An antibody Fv against a Vagococcus acetyltransferase

A lysine on a target helix, ringed by aromatic and acidic antibody side chains, is the landmark of this site on the [ribosomal protein bS18]-alanine N-acetyltransferase of Vagococcus. All structures and binding outcomes here are computed, and none has been checked by experiment.

Target: MIKHKEEYGKEELAQRLWQISQASFDYGSPWNVDQFLADINNPVSHYVLVEKVEKVIGYVVFHQVLDEAEVINIAVLPEFKGKKVAQELLEYGLKEIGENVQQVFLEVRETNDSAKGLYLKVGFEEIGRRKAYYHHPEEDGLVMRWQTN

Starting design: VH: EVQLQESGPSLVKPSQTLSLTCSVTGDSITDDFWSWIRKFPGNKLEYMGYISMEGRTEYHPSLKSRISITRDTSKNQHYLQLSSVTTEDTATYYCANDFVYYWGEGTLVTVSA VL: DIVLTQSPATLSVTPGDSVSLSCRASQSIDEDLHWYQQKSHESPRLLIKYASILESGIPSRFSGSGSGTDFTLSINSVETEDFGMYFCQQDYTDLDTFGGGTKLEIK

Predicted complex (target, then binder):
């Protein structure tokens, strides 16, 4: 079931999102629990969540500034990887945020073929590259853009 | 506990539309992805497509021109329609959920004049 | 489409034998491979998820291994209730695919 951050206790949600992020990224969560909590409280942050049996199993975070937004973070528990959950999060989130923005941007590791394939499928296009954008390991980042039309 | 049951006609004439219902109890259809899969004579399985928690559909490319998966959340049911059937569409049809990998009992549909 | 190739097509054994069933993917699917048993006139029953995780309620004589392209379902000391069809399924991509099956039958 698709849910939003306002349906949860903020501290409990921050802990849960950290658990999902920690389990989903090869090098652990990019944010600690306090950073999730701070972002949950940020009025520019838009969260779309997937809940199964009263537990969050995946999320996407957008930051909206004026008529643009950025996909900041997306993660799905590994046991639901390949389950179309990430696609559901993105498509629902883009439809929702697209009522208020004209463009959505993201960065992705150049070697992350699975994520690039997903972003292309939902309508993102590659528009640029940032040298040595990522660390541990060092890697270029691809910049991708989704447009409302 | 999730239970899935397929229902619909067991005999369909060529060129008609095959219509099946999957009735779900023990879970809300908005809490999972719901799939249709068919098993041909000879034990070949084909994943036909799915309907998502928010009603988005994805279909096998070979079926895309004649398949429709829809739902009624108030009845907790989802539906398969397959148009312009031929005898090659004779199969046992299953509905399934994605997160738990549970399948219904299946229903045999024969396409015959 | 990701093609899953199961071998052998038929495996004839005596109860008490140990067996291995193969599923090979046409490209890497990480660990996103699941094993089912289907007996005559029954729906498929999940045995193993994500290559190696035994589903709750499945006897411990079943086990799975592999990653990438090569996957194995093992049955230690086959029992008479184990005869039937075995399928692998991948859900690495949006649209799942299935193997052609292995029939496990009594010798």
């Amino acid at each position: 079931m698709i849910k939003h951050k306002e349906e949860y206790g903020k501290e409990e949600l921050a802990q849960r999102l950290w658990q999902i992020s920690q389990a989903s990224f090869d090098y652990g969560s990019p944010w600690n629990v306090d950073q999730f909590l701070a972002d949950i409280n940020n009025p520019v942050s838009h969260y779309v969540l997937v809940e199964k049996v009263e537990k969050v199993i995946g999320y996407v975070v957008f930051h909206q500034v004026l008529d643009e937004a950025e996909v900041i973070n997306i993660a799905v528990l590994p046991e639901f990887k390949g389950k179309k959950v990430a696609q559901e999060l993105l498509e629902y989130g883009l439809k929702e945020i697209g009522e208020n923005v004209q463009q959505v941007f993201l960065e992705v590791r150049e070697t992350n073929d699975s994520a690039k394939g997903l972003y292309l499928k939902v309508g993102f296009e590659e528009i640029g590259r940032r040298k040595a954008y990522y660390h541990h390991p060092e890697e270029d980042g691809l910049v991708m853009r989704w447009q409302t039309n | 506990e999730v239970q899935l049951q397929e229902s619909g006609p067991s005999l369909v004439k060529p060129s008609q539309t095959l219509s099946l219902t999957c009735s779900v109890t023990g879970d809300s259809i908005t809490d999972d992805f719901w799939s249709w899969i068919r098993k041909f004579p000879g034990n070949k399985l084909e994943y036909m497509g799915y309907i998502s928690m928010e009603g988005r559909t994805e279909y096998h490319p070979s079926l895309k021109s004649r398949i429709s998966i829809t739902r009624d959340t108030s009845k907790n049911q989802h539906y398969l329609q397959l148009s312009s059937v031929t005898t090659e569409d004779t199969a046992t049809y299953y509905c399934a959920n994605d997160f738990v990998y549970y399948w219904g009992e299946g229903t045999l549909v024969t396409v015959s004049a | 489409d990701i093609v899953l190739t199961q071998s052998p097509a038929t495996l004839s054994v005596t109860p008490g034998d140990s067996v291995s069933l193969s599923c090979r993917a046409s490209q890497s699917i990480d660990e996103d491979l699941h094993w089912y048993q289907q007996k005559s006139h029954e729906s498929p029953r999940l045995l193993i998820k994500y290559a190696s995780i035994l589903e709750s309620g499945i006897p411990s004589r079943f086990s799975g291994s592999g990653s990438g392209t090569d996957f194995t379902l093992s049955i230690n000391s086959v029992e008479t209730e184990d005869f039937g069809m075995y399928f692998c399924q991948q859900d690495y991509t949006d649209l799942d695919t299935f193997g052609g099956g292995t029939k496990l039958e009594i010798k």

Numbering is sequential along each chain. Antibody residues are marked VH or VL; unmarked ones, such as that lysine, Lys84, are the target's. Each variant is compared with the working design, the best so far.

Q: VH Asp32 pairs with Lys52 and VH Asp98 with Lys84; VH Tyr101 has no steady contact, and VL Asp91 grazes Lys83. Is looser binding predicted after changing VH aspartate 32 to glutamine, VH aspartate 98 to threonine, VH tyrosine 101 to glycine and VL aspartate 91 to serine?

A: Yes, far looser, with no reliable pose. Losing two salt bridges is a plausible cause, though no substitution is isolated.

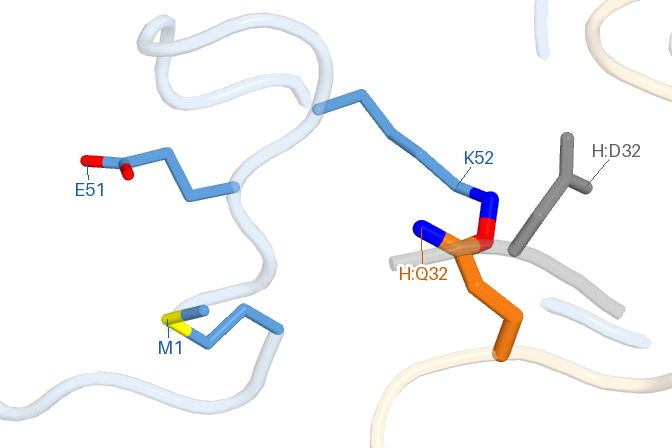
VH aspartate 32 to glutamine near Glu51 and Lys52, with the old side chain gray, the new orange and target residues blue. In every panel, a dashed line is a polar contact in that particular model; the discussion ignores those that don't recur across predictions.

Q: VH Asp27 and VH Asp98 bridge to Lys52 and Lys84, VH Asp31 makes a backbone hydrogen bond to Lys52, and VL Thr93 has no steady partner. Is predicted affinity enhanced by VH aspartate 27 to serine, VH aspartate 31 to glycine, VH aspartate 98 to asparagine and VL threonine 93 to arginine?

A: No, it is greatly diminished, and the pose is again uncertain. Removing three acids and adding a base probably suits this lysine-rich surface poorly.

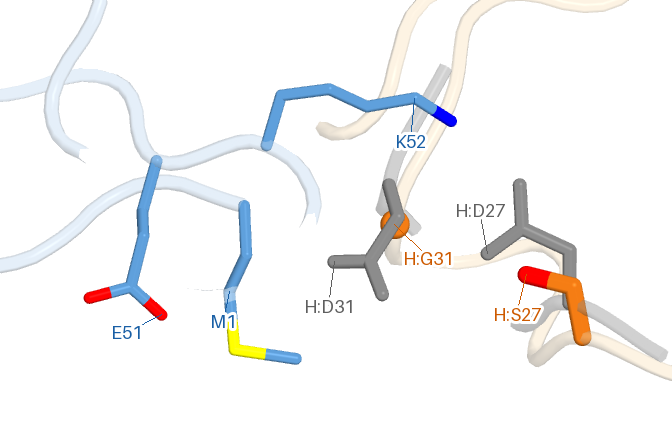
VH aspartate 31 to glycine and VH aspartate 27 to serine near Met1 and Lys52, overlaid on the earlier design's pose.

Q: VH Phe99 rests against Lys52, Ile57, Phe80 and Val85, while VL Tyr50 touches Glu79 and hydrogen-bonds to its backbone. How do VH phenylalanine 99 to leucine and VL tyrosine 50 to phenylalanine affect the bound state?

A: It is predicted to be stabilised, and both are carried forward. The leucine keeps all its neighbours but Ile57, and the phenylalanine still touches Glu79 without the hydrogen bond. VH Asp31 gains a bond to the Met1 backbone, while VH Glu58 loses its bridge to Lys121. Leucine may fit the hydrophobic patch more comfortably, but the contacts offer no clear explanation.

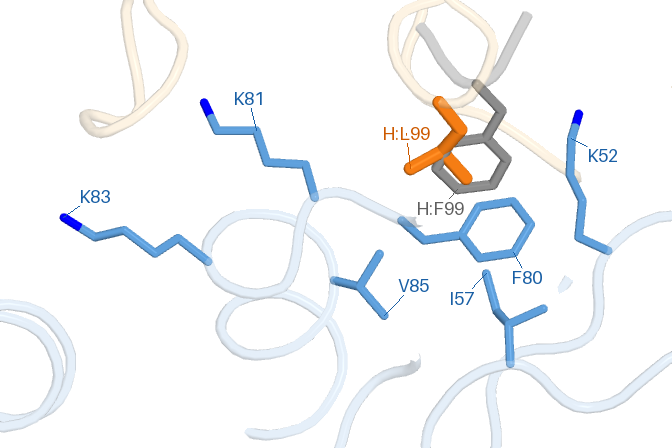
VH phenylalanine 99 to leucine among Lys52, Ile57, Phe80 and Val85.

Q: VH Phe33 lies across Lys84, Val85 and Glu88; VH Glu54 touches Tyr92 and Glu88, bonding to the latter through its backbone. Do VH phenylalanine 33 to leucine and VH glutamate 54 to aspartate leave binding unchanged?

A: No, predicted binding falls sharply. The leucine reaches only Lys84, and the aspartate holds its negative charge close to Glu88. Lost packing and repulsion could both contribute.

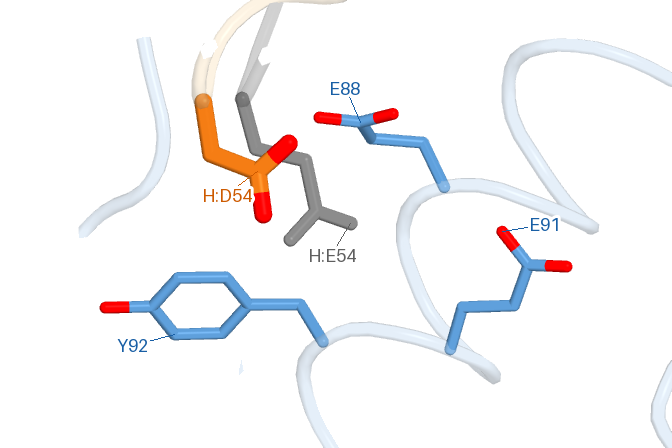
VH glutamate 54 to aspartate beside Glu88, Glu91 and Tyr92.

Q: VH Tyr50 leans on Lys84, VH Met53 meets Val50 and Glu88, VH Arg56 bridges to Glu88 and Glu91, and VH Leu99 occupies the Phe80 patch. Is binding tighter with VH tyrosine 50 to aspartate, VH methionine 53 to tryptophan, VH arginine 56 to phenylalanine and VH leucine 99 to tyrosine?

A: No; predicted binding is much weaker, and no dependable pose emerges. The arginine's charge pairing is gone, and three new aromatic side chains may crowd the interface.

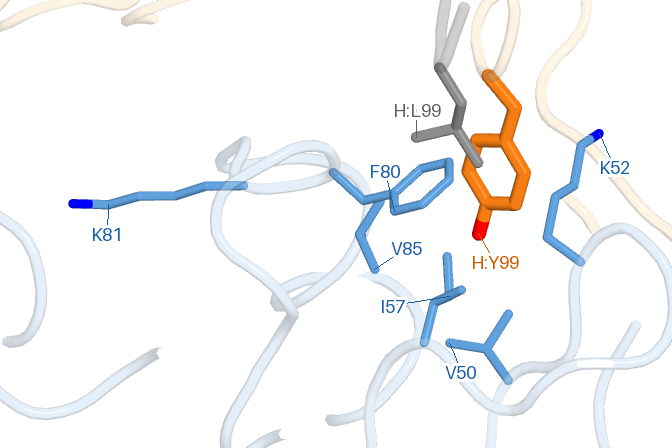
VH leucine 99 to tyrosine near Lys52, Ile57, Phe80 and Val85.

Q: VH Asp31 hydrogen-bonds to Met1 and Lys52, and VH Tyr101 just brushes Lys81. Will the target be held less tightly after VH aspartate 31 to tryptophan and VH tyrosine 101 to aspartate?

A: Yes, less tightly in the prediction. The tryptophan keeps the Lys52 bond but trades the Met1 bond for packing, and VH Thr30 loses its backbone bond to Met1 too. The new aspartate finds no steady partner. A weaker hold on the target's N-terminus may outweigh the return of the bridge from VH Glu58 to Lys121.

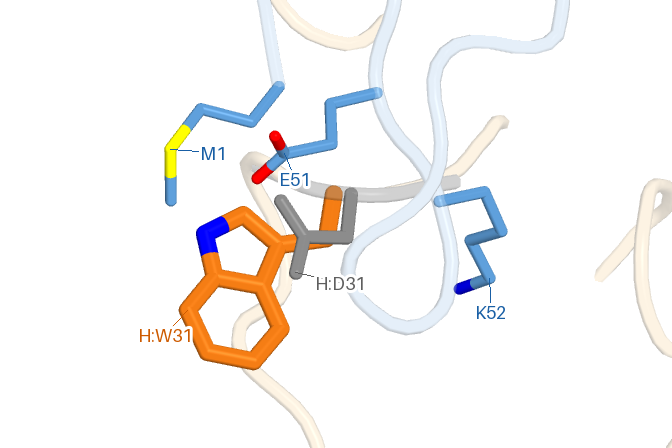
VH aspartate 31 to tryptophan beside Met1, Glu51 and Lys52.

Q: VH Tyr50 sits against Lys84, and VL Phe50 against Glu79. Does a variant with VH tyrosine 50 to asparagine and VL phenylalanine 50 to tyrosine show enhanced affinity?

A: No, computed affinity is diminished. The restored VL tyrosine adds contact with Lys81 and a bond to the Gly82 backbone, but the asparagine hardly reaches Lys84, and VH Phe33 loses Val85. A ring at VH 50 probably helps shelter the lysine's long hydrocarbon stem.

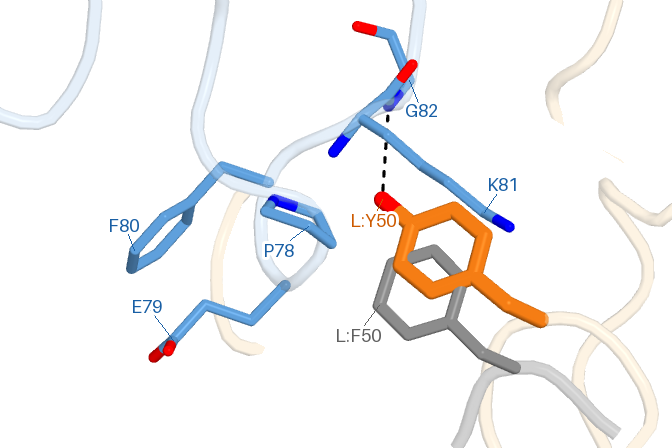
VL phenylalanine 50 to tyrosine beside Glu79, Lys81 and Gly82.

Q: VH Glu54 lies against Glu88 and Tyr92, and VL Asp94 pairs with Lys121. What impact do VH glutamate 54 to serine and VL aspartate 94 to serine have on the bound state?

A: The modelled complex is stabilised, and both join the working design. VH Ser54 adds a second hydrogen bond to Glu88, while VL Ser94 bonds to Lys121 and, through its backbone, Lys84. VH Glu58 regains Lys121, though VH Arg56 loses its Glu91 bridge. A neutral hydroxyl likely suits Glu88 better than either acid does, although the two serines share the credit.

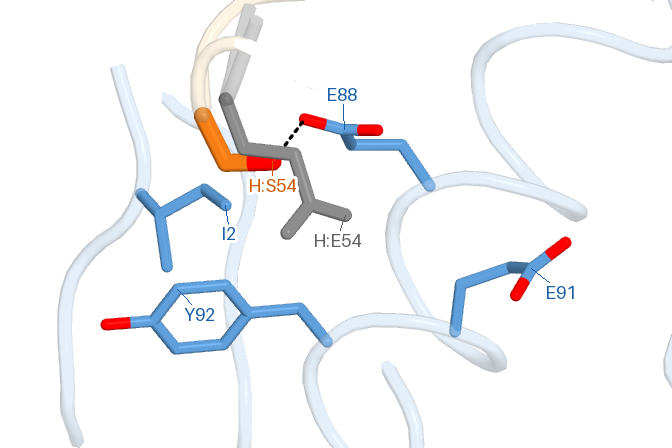
VH glutamate 54 to serine beside Glu88, Glu91 and Tyr92.

Q: VH Met53 touches Met1, Val50 and Glu88, and VH Tyr101 lacks steady contact. VL Glu31 grazes Lys81, and VL Asp91 grazes Gly82 and Lys83. Is binding unchanged by VH methionine 53 to leucine, VH tyrosine 101 to proline, VL glutamate 31 to aspartate and VL aspartate 91 to threonine?

A: No, predicted binding goes up, and all four are kept. VL Asp31 forms a salt bridge with Lys81, a plausible source of the gain. The leucine retains Met1 and its backbone bond to Glu88 but loses Val50, while VH Leu99 picks up Ile57. The proline and threonine add no contacts.

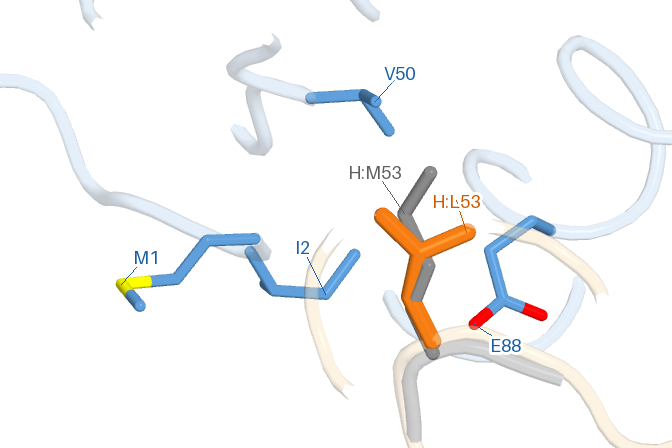
VH methionine 53 to leucine near Met1, Val50 and Glu88.

Q: VH Ser52 and the backbone of VH Leu53 both hydrogen-bond to Glu88, and the leucine touches Met1. Does the Fv bind more tightly after VH serine 52 to tyrosine and VH leucine 53 to phenylalanine?

A: No; binding is predicted to be far weaker. Both rings press on Glu88, both hydrogen bonds vanish, and VH Tyr47 loses its bond to Lys84. The bulk probably leaves the glutamate covered but short of polar partners.

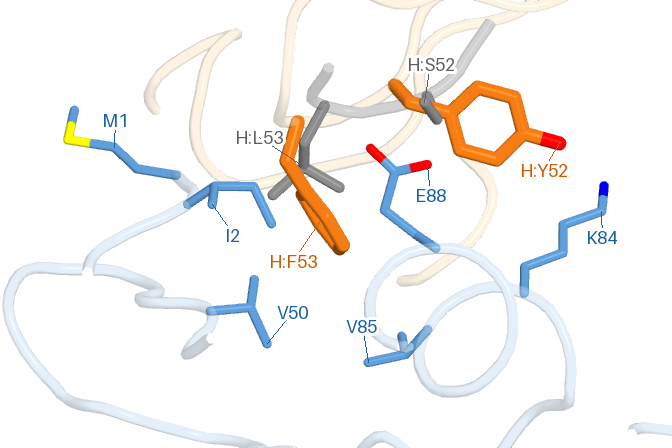
VH serine 52 to tyrosine and VH leucine 53 to phenylalanine near Val50, Lys84 and Glu88.

Q: VH Asp27 pairs with Lys52, VH Leu99 contacts Lys52, Ile57 and Phe80, VL Phe50 covers Glu79 and Lys81, and VL Thr93 skims Lys83. Will binding loosen after VH aspartate 27 to glutamine, VH leucine 99 to methionine, VL phenylalanine 50 to tryptophan and VL threonine 93 to glutamate?

A: Yes, it is expected to loosen. The methionine keeps the same neighbours and the glutamate bridges to Lys83, but the glutamine scarcely meets Lys52 and the tryptophan loses Glu79. The new bridge apparently cannot offset those losses.

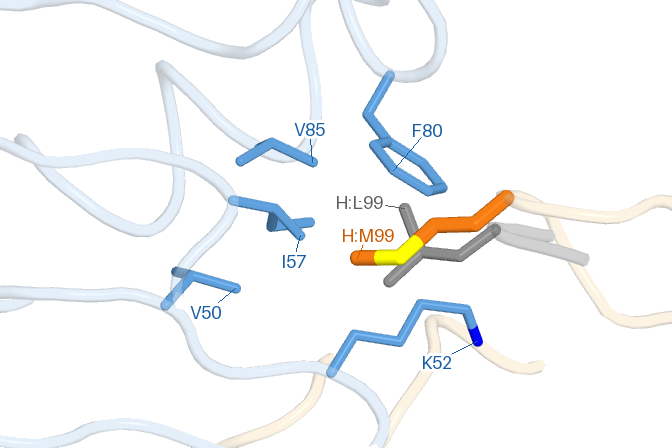
VH leucine 99 to methionine among Lys52, Ile57 and Phe80.

Q: VH Asp31 bonds to Met1 and Lys52, VH Tyr50 flanks Lys84, VH Glu58 pairs with Lys121, and VL Ser94 bonds to Lys84, Gln87 and Lys121. Is affinity enhanced by VH aspartate 31 to arginine, VH tyrosine 50 to phenylalanine, VH glutamate 58 to aspartate and VL serine 94 to asparagine?

A: No, predicted affinity is greatly diminished. The phenylalanine and aspartate preserve the old contacts, but the arginine merely rests on Met1, and the asparagine keeps only the Gln87 hydrogen bond. Bonds lost at both ends of the site are the likely cost.

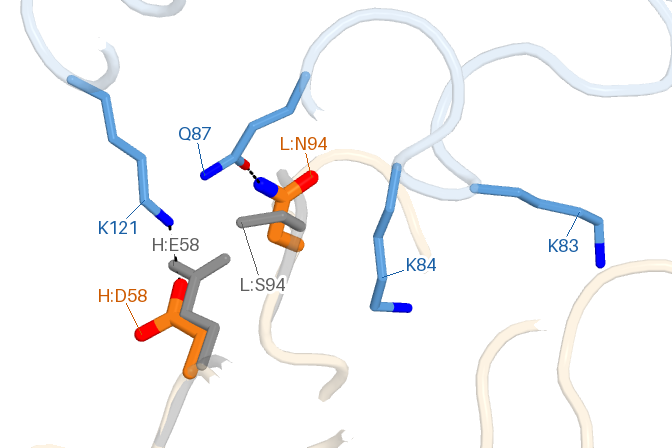
VL serine 94 to asparagine and VH glutamate 58 to aspartate near Lys84, Gln87 and Lys121.

Q: VH Phe33 spans Lys84, Val85 and Glu88, and VH Glu58 bridges to Lys121. How would you characterise the effect of VH phenylalanine 33 to tyrosine and VH glutamate 58 to aspartate?

A: The computed bound state is strongly destabilised. The tyrosine keeps its packing and bonds to Glu88, and the aspartate still reaches Lys121, but VH Arg56 loses its Glu88 bridge and VH Leu53 shifts off Met1. The hydroxyl may compete for Glu88, or the shorter acid may pull the loop out of place.

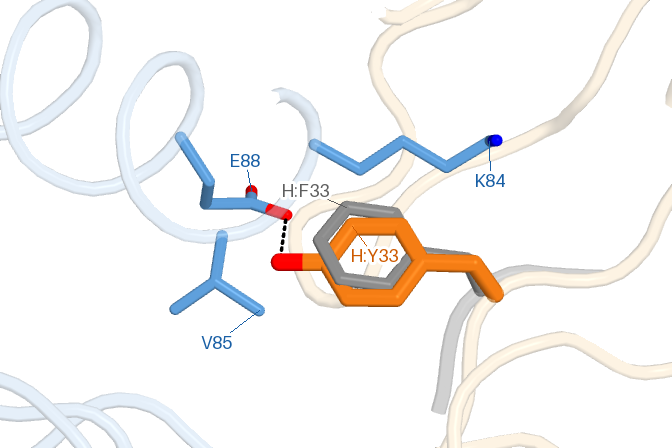
VH phenylalanine 33 to tyrosine beside Lys84, Val85 and Glu88.

Q: VH Phe33 covers that same helical patch, and VL Thr91 lightly touches Gly82 and Lys83. Do VH phenylalanine 33 to glutamate and VL threonine 91 to serine leave binding as it is?

A: No, modelled binding drops steeply. The glutamate packs only against Lys84 and brings like charge near Glu88, while the serine has no steady contact. Even beside a lysine, an acid seems a poor replacement for this ring.

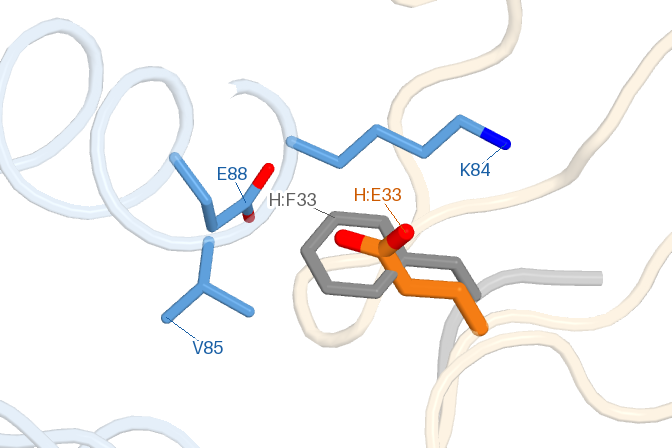
VH phenylalanine 33 to glutamate beside Lys84, Val85 and Glu88.

The best design overall carries VH Leu53, Ser54, Leu99 and Pro101 with VL Asp31, Phe50, Thr91 and Ser94. Its interface is confidently modelled, and its predicted binding is far better than the starting design's.

Final design: VH: EVQLQESGPSLVKPSQTLSLTCSVTGDSITDDFWSWIRKFPGNKLEYMGYISLSGRTEYHPSLKSRISITRDTSKNQHYLQLSSVTTEDTATYYCANDLVPYWGEGTLVTVSA VL: DIVLTQSPATLSVTPGDSVSLSCRASQSIDDDLHWYQQKSHESPRLLIKFASILESGIPSRFSGSGSGTDFTLSINSVETEDFGMYFCQQTYTSLDTFGGGTKLEIK

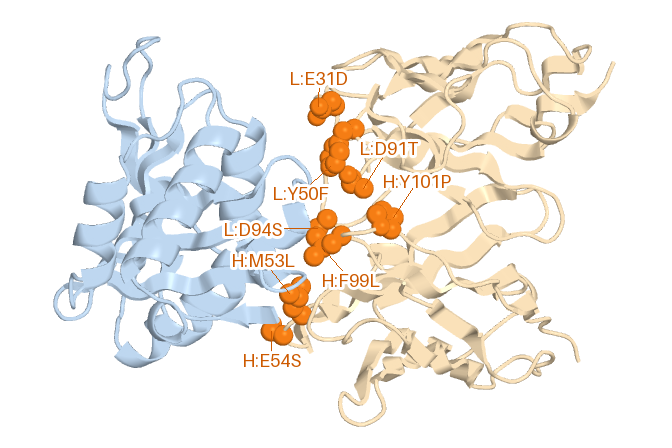
The whole final complex, with the target pale blue, the Fv pale orange and side chains that differ from the start as orange spheres.

Since substitutions always came in groups, individual preferences remain inferences. The predictions favour acids facing the target's lysines: VH Asp98 and VL Asp96 for Lys84, VH Asp27 and Asp32 for Lys52, VL Asp31 and Asp32 for Lys81, and VH Glu58 for Lys121. They favour rings along Lys84, namely VH Phe33, Tyr47 and Tyr50. Glu88 is best served by the small hydroxyls of VH Ser52 and Ser54 and the charge of VH Arg56.

Around that core, they favour leucine at VH 53 and VH 99 for the hydrophobic contacts, VL Phe50 over Glu79 and Lys81, and hydrogen bonds from VH Asp31 and VL Ser94. They disfavour stripping the acids that face Lys52 and Lys84, placing acids or extra bulk against Glu88, and replacing VH Phe33, even when a substitution brings a new contact.